# Editing a nanobody against leucine--tRNA ligase

The target was leucine--tRNA ligase from Euteleostomi.

Target sequence: QASERVILHCAEYEDAVATLSIMLAPMAPHIASEIWKGLSHIPNKLCTHHRWDLDVLQQPWPTVDPEYLQQPDIVDMTVLINNKFCGKVGVPQQVARDAEVIRELVLQSKLGSEYLQGRTITKFFLSPRTALVNFLVQE

Starting nanobody, numbered sequentially like the target: QVQLVESGGGLVQAGGSLRLSCAASGSDVSNYVMGWYRQAPGKQRELVAAIFNDLPLKYADSVKGRFTLSRDNAKNTVYLQMNSLKPEDTAVYYCNVESENDYWGQGTQVTVSS

Modelled complex:
């Protein structure tokens, strides 16, 4: 494919295809070897940690970047209603400081449906580092 | 607008005790988490303990069982009782009201000699 030449000069793509070929080799050695052979012949290699002069079955088994083993960071947000503990709601860390997003996530949660549905929220307080949100509601 | 005044720091021998106080003023302070942080020279500020109303929420692992955080809601004041002090506890201790726009006190020095 014409776009394949441009994509294969990106180190991330080159590494991904190489790694996939290594992992495929125990199950489909002929296919993996053909992919590896094709890939190894492309000039101007960007990844230097692969032994391009050796066959796919001679490559070390890839290790997983620890970043990719981590599940998405989830913050257990403690939810208070009228200053009393109500429960916890898991929220993504990247939004844990955004008061409006947190308010909506809690309202849409099982906890929100059970305890906040149909109630008028008069004030809302977020303590982001402690992961605590306090809803003041009319009784 | 929240104002925080810390007191109670000082010099103490290892194994001793200190009690820090933080008086808070301002509207809606009671609806926020309050806490103590500390910062040793050359280190980043770290959470020591946090409280909401009279309910302690969290203690740093390094202080569990030795430090007790409490709050007098009538005076809007939080207290950190620090027992069995170690030289590692030496730091400037800061009172905090945790919100989107954090409020910090000026800090009080705690020095634990060996």
């Amino acid at each position: 494919q014409a776009s394949e030449r441009v994509i294969l000069h990106c180190a991330e793509y080159e590494d991904a295809v190489a790694t996939l070929s290594i992992m495929l080799a125990p199950m489909a050695p002929h296919i993996a070897s053909e992919i590896w052979k094709g890939l190894s012949h492309i000039p101007n290699k960007l990844c230097t940690h692969h032994r391009w002069d050796l066959d796919v079955l001679q490559q070390p088994w890839p290790t997983v970047d620890p970043e990719y083993l981590q599940q998405p960071d989830i913050v257990d947000m403690t939810v208070l209603i009228n200053n009393k503990f109500c429960g916890k709601v898991g929220v993504p860390q990247q939004v844990a400081r955004d008061a409006e997003v947190i308010r909506e996530l809690v309202l849409q949660s099982k906890l929100g449906s059970e305890y906040l549905q149909g109630r008028t929220i008069t004030k809302f307080f977020l303590s982001p580092r402690t992961a605590l949100v306090n809803f003041l509601v009319q009784e | 607008q929240v104002q925080l005044v810390e007191s109670g720091g000082g010099l103490v021998q290892a194994g001793g005790s200190l009690r820090l106080s933080c008086a808070a003023s301002g509207s809606d302070v009671s609806n926020y988490v309050m806490g103590w942080y500390r910062q040793a020279p050359g280190k980043q500020r770290e959470l020591v303990a946090a409280i909401f109303n009279d309910l302690p929420l969290k203690y740093a692992d390094s202080v569990k069982g030795r430090f007790t955080l409490s709050r007098d809601n009538a005076k809007n004041t939080v207290y950190l009782q620090m027992n069995s002090l170690k030289p590692e506890d030496t730091a400037v201790y800061y009172c905090n009201v945790e919100s989107e726009n954090d409020y910090w006190g000026q800090g009080t020095q705690v020095t634990v000699s060996s």

All structures here were computed rather than measured, so every effect on binding is a prediction.

## 1. D54E

Predicted binding was essentially unchanged by D54E in the binder's CDR2. Neither acid made steady contact with the target, so the extra methylene probably had nothing to reach. D54 stayed.

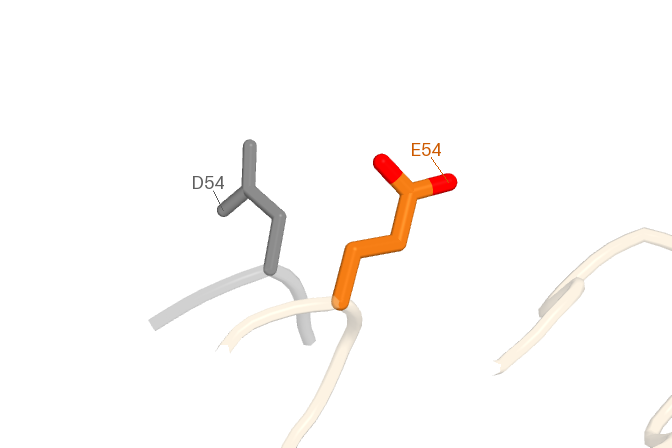
D54E, with the old side chain gray and the new one orange; target residues, blue in other close-ups, are too distant to appear. Throughout, dashed lines are the polar contacts of just the one model drawn; only those that persist from model to model count as bonds in the text.

## 2. E98W

The CDR3 edit E98W scored far below the starting design. E98 had lain against target S127 through T130, where a strand gives way to a short helix, hydrogen-bonding to S127, T130 and the backbone of R129 and T130. The variant could not be placed confidently, but a bulky indole seems a poor substitute for a carboxylate accepting several hydrogen bonds.

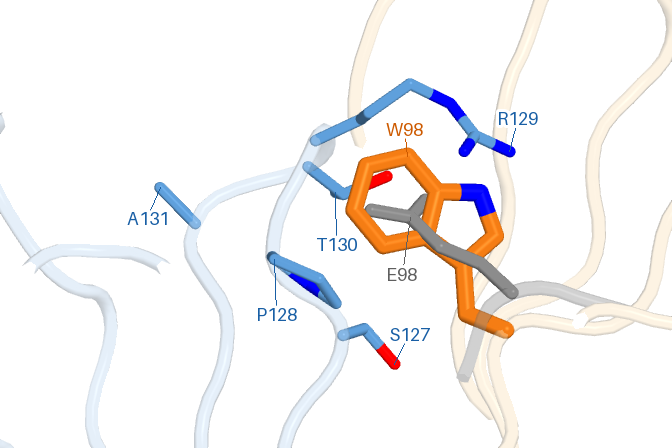
E98W laid onto the earlier pose, beside target S127 through A131.

## 3. A50Y

A50Y in CDR2 was expected to hurt binding. The alanine only grazed target T130, and the tyrosine variant had no reliable pose. There may have been too little room for a ring, and A50 was retained.

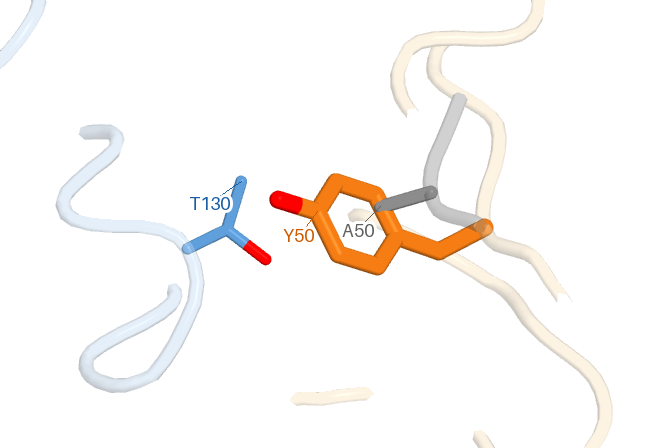
A50Y beside target T130.

## 4. D28E

In CDR1, D28E was predicted to be tolerated, without an advantage. Glutamate kept the salt bridge to target K123 but lost the packing on F125, while binder E98 gained a salt bridge to target R129. These changes may have cancelled, and the starting sequence remained the best design so far.

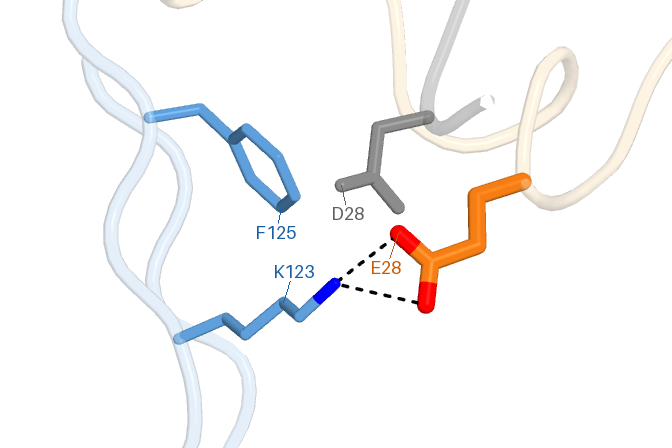
D28E with target K123 and F125.

## 5. F52Y

F52Y in CDR2 was predicted to be severely damaging and was dropped. The phenylalanine had rested against target L80, N83 and L132, a largely nonpolar patch. A hydroxyl might be crowded or costly to bury there, though the variant gave no trustworthy pose to check this against.

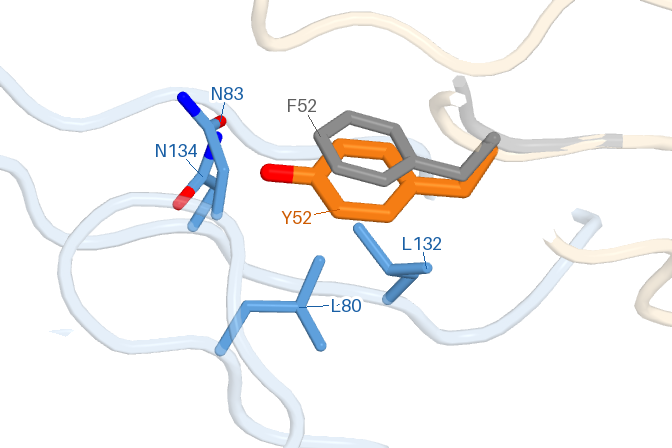
F52Y laid onto the earlier pose, near target L80, N83, L132 and N134.

## 6. V33P

With V33P in CDR1, predicted binding improved, making this the best design so far. Valine had packed against target S127, T130 and L132 and made a backbone hydrogen bond to S127. Proline instead met F125, and the pose shifted.

Binder Y32 gained a hydrogen bond to target K123, while binder A50 and L55 settled against target T130 and F85, respectively. Binder D28 lost its salt bridge, and both it and N31 left target F125. Proline restricts the backbone and may have favored this new seating, so the benefit cannot be assigned to one contact.

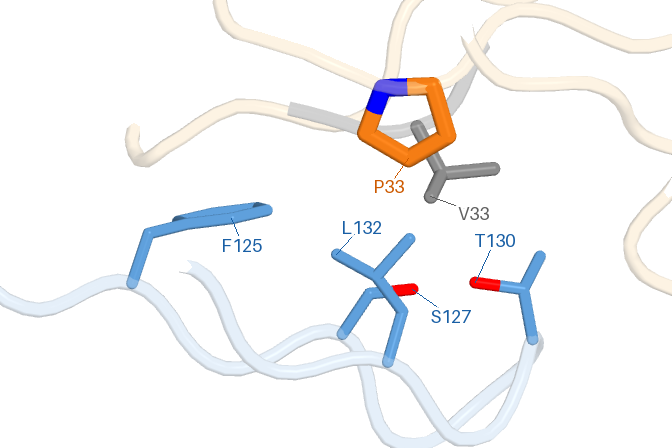
V33P among target F125, S127, T130 and L132.

## 7. E98Y

Added to the P33 design, E98Y was computed to be strongly unfavorable. In the shifted pose, E98 hydrogen-bonded to target S127 and formed a salt bridge with R129. Tyrosine left the pose uncertain; lost charge and added bulk probably both mattered.

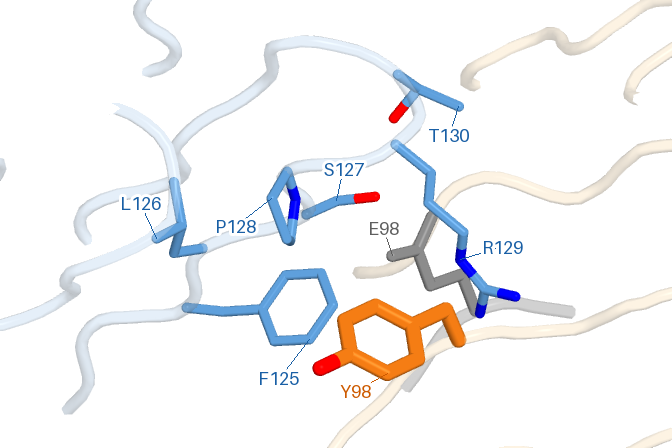
E98Y beside target F125 through T130.

## 8. D102L

Predicted binding was sharply reduced by D102L in CDR3. Leucine still touched target R129, but the aspartate's salt bridge was gone, as was the hydrogen bond from binder N96 to that arginine. Nonpolar contact apparently could not replace polar partners around the guanidinium, and D102 stayed.

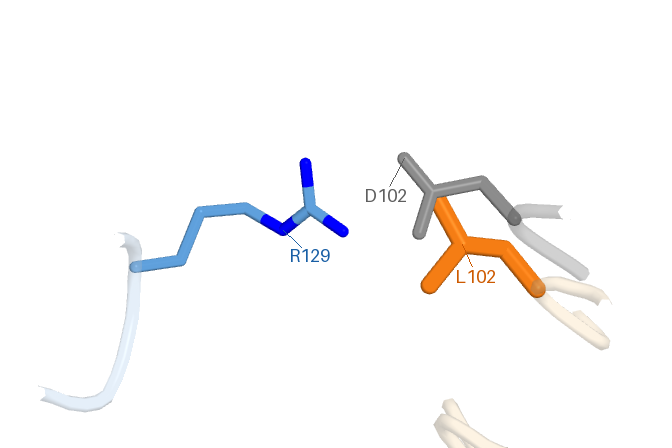
D102L beside target R129.

## 9. E100P

E100P in CDR3 scored above the best design so far and was carried forward with V33P. It gave up a salt bridge to target K123, and the proline made no lasting target contact. Binder N31 regained target F125, and P33 moved from F125 to S127 and L132. Binder Y32 lost its bond to K123, and L57 its contact with target T130. A stiffer CDR3 may explain the gain, though the contacts alone do not.

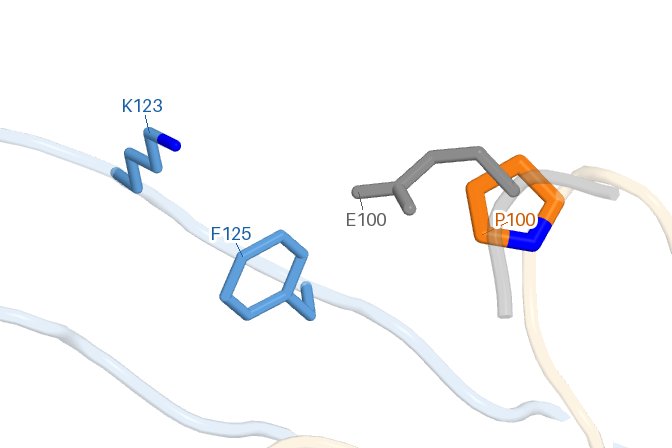
E100P with target K123 and F125.

## 10. N31G

The CDR1 edit N31G was computed to be unfavorable and was not kept. Asparagine had hydrogen-bonded to target N83, packed against F125 and made a backbone hydrogen bond to N134. Glycine barely reached N83 and N134, and binder P33 lost its packing too. Removing the side chain probably cost both direct contacts and loop order.

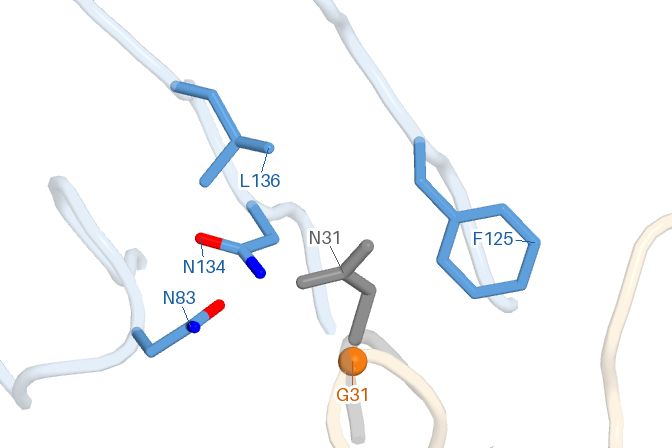
N31G among target N83, F125, N134 and L136.

## 11. F52H

F52H scored about level with the best design so far. Histidine kept the contact with target L80 and hydrogen-bonded to N83, but lost L132. Elsewhere, binder D28 recovered target K123 and F125, binder N53 bonded to the backbone of N83, and binder A50 left T130. The polar gains may have offset the lost packing, and F52 was retained.

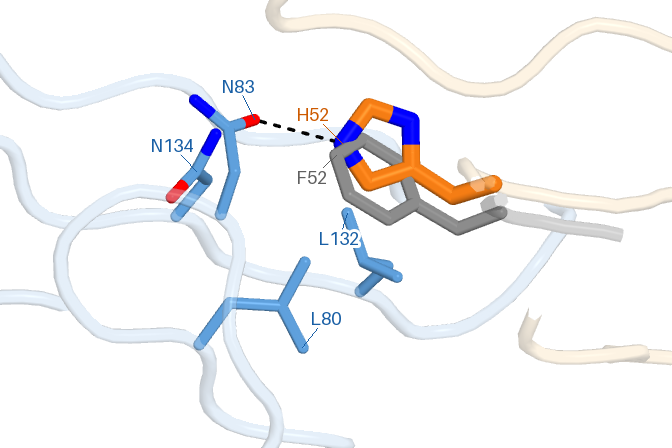
F52H with target L80, N83, L132 and N134.

## 12. F52S

At the same position, F52S reduced predicted binding. Serine only brushed target L80 and L132, probably being too small to cover them as the ring had. New contacts from binder D28, N31 and N53 to target K123, L136 and N83, respectively, apparently did not compensate.

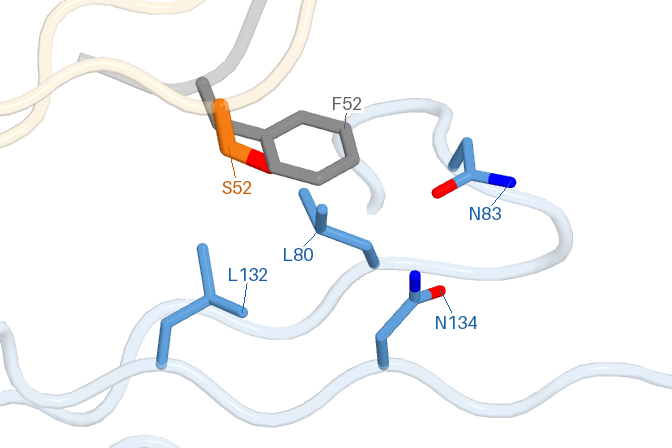
F52S with target L80, N83, L132 and N134.

## 13. E98W

E98W, now made alongside both prolines, was again expected to hurt badly. The glutamate had been hydrogen-bonding to target S127, T130 and the backbone of R129 and T130, and no dependable pose emerged with tryptophan. The prolines seemed to have made this site no more accommodating to a large ring.

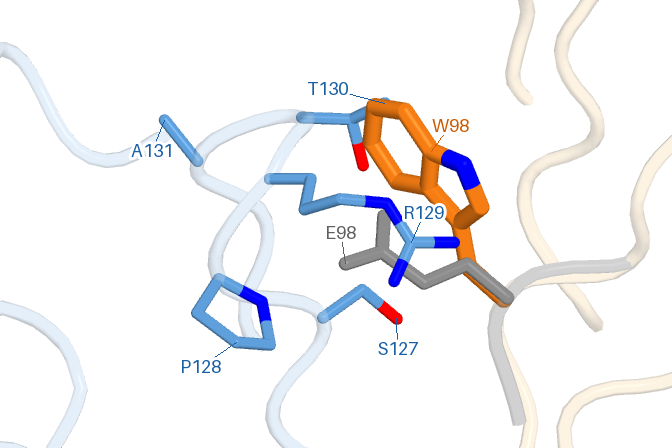
E98W laid onto the earlier design's pose, near target S127 through A131.

## 14. Y32F

Y32F in CDR1 was predicted to be advantageous and joined the two prolines. Both rings packed against target F125, and the only change elsewhere was that binder P33 lost target L132, so the contacts do not explain the gain. The tyrosine's hydrogen bond to target K123 had already gone with E100P, and shedding an unpaired hydroxyl may have made the ring easier to bury.

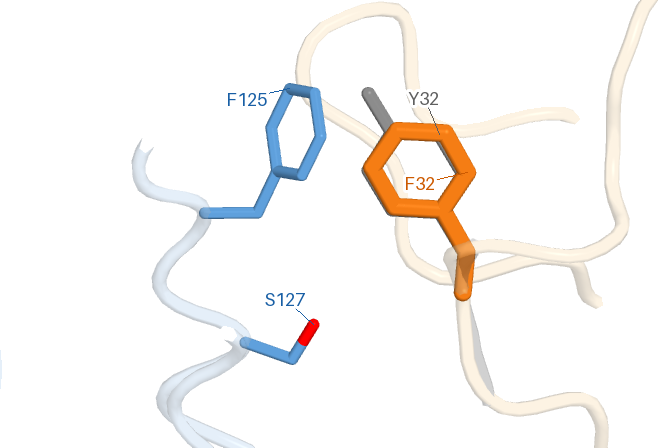
Y32F beside target F125 and S127.

## 15. F52Y

Repeated on the F32 design, F52Y scored far below the best design so far. This time the tyrosine could be placed: it kept target L80 and L132 but lost N83. Since histidine had been tolerated, polarity alone seems an unlikely cause; the extra length at the ring's tip may have fitted poorly.

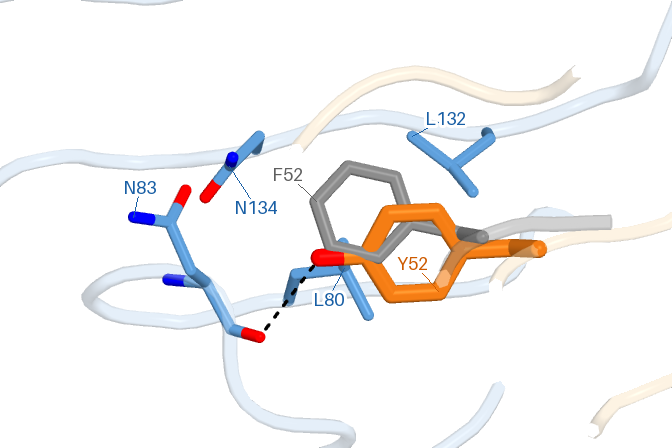
F52Y with target L80, N83, L132 and N134.

## The final design and what the target wants

The best design overall carried Y32F, V33P and E100P, and its predicted binding was greatly improved over the start, with a confidently modelled interface.

Final sequence: QVQLVESGGGLVQAGGSLRLSCAASGSDVSNFPMGWYRQAPGKQRELVAAIFNDLPLKYADSVKGRFTLSRDNAKNTVYLQMNSLKPEDTAVYYCNVESPNDYWGQGTQVTVSS

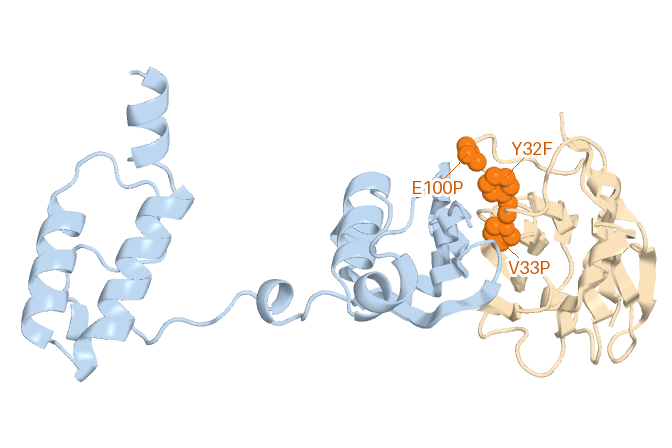
The final complex, with the target pale blue, the binder pale orange and the side chains changed by Y32F, V33P and E100P as orange spheres.

The predictions favor a binder that surrounds target R129 with polar partners: acids at 98 and 102, supported by hydrogen bonds from Y37 and N96. Glutamate at 98 also bonds to target S127, T130 and the helix backbone. Large aromatics at 98 and leucine at 102 are strongly disfavored.

On the neighboring strands, the predictions favor phenylalanine at binder 32 against target F125, and at binder 52 against L80, N83 and L132. Position 52 appears to need a compact ring, with histidine tolerated but serine and especially tyrosine to be avoided. Asparagine is preferred to glycine at binder 31, and alanine to tyrosine at 50.

Prolines are favored at binder 33 and 100, possibly because they shape the loops. Salt bridges to target K123 appear dispensable, whereas the polar contacts around R129 are the ones to preserve.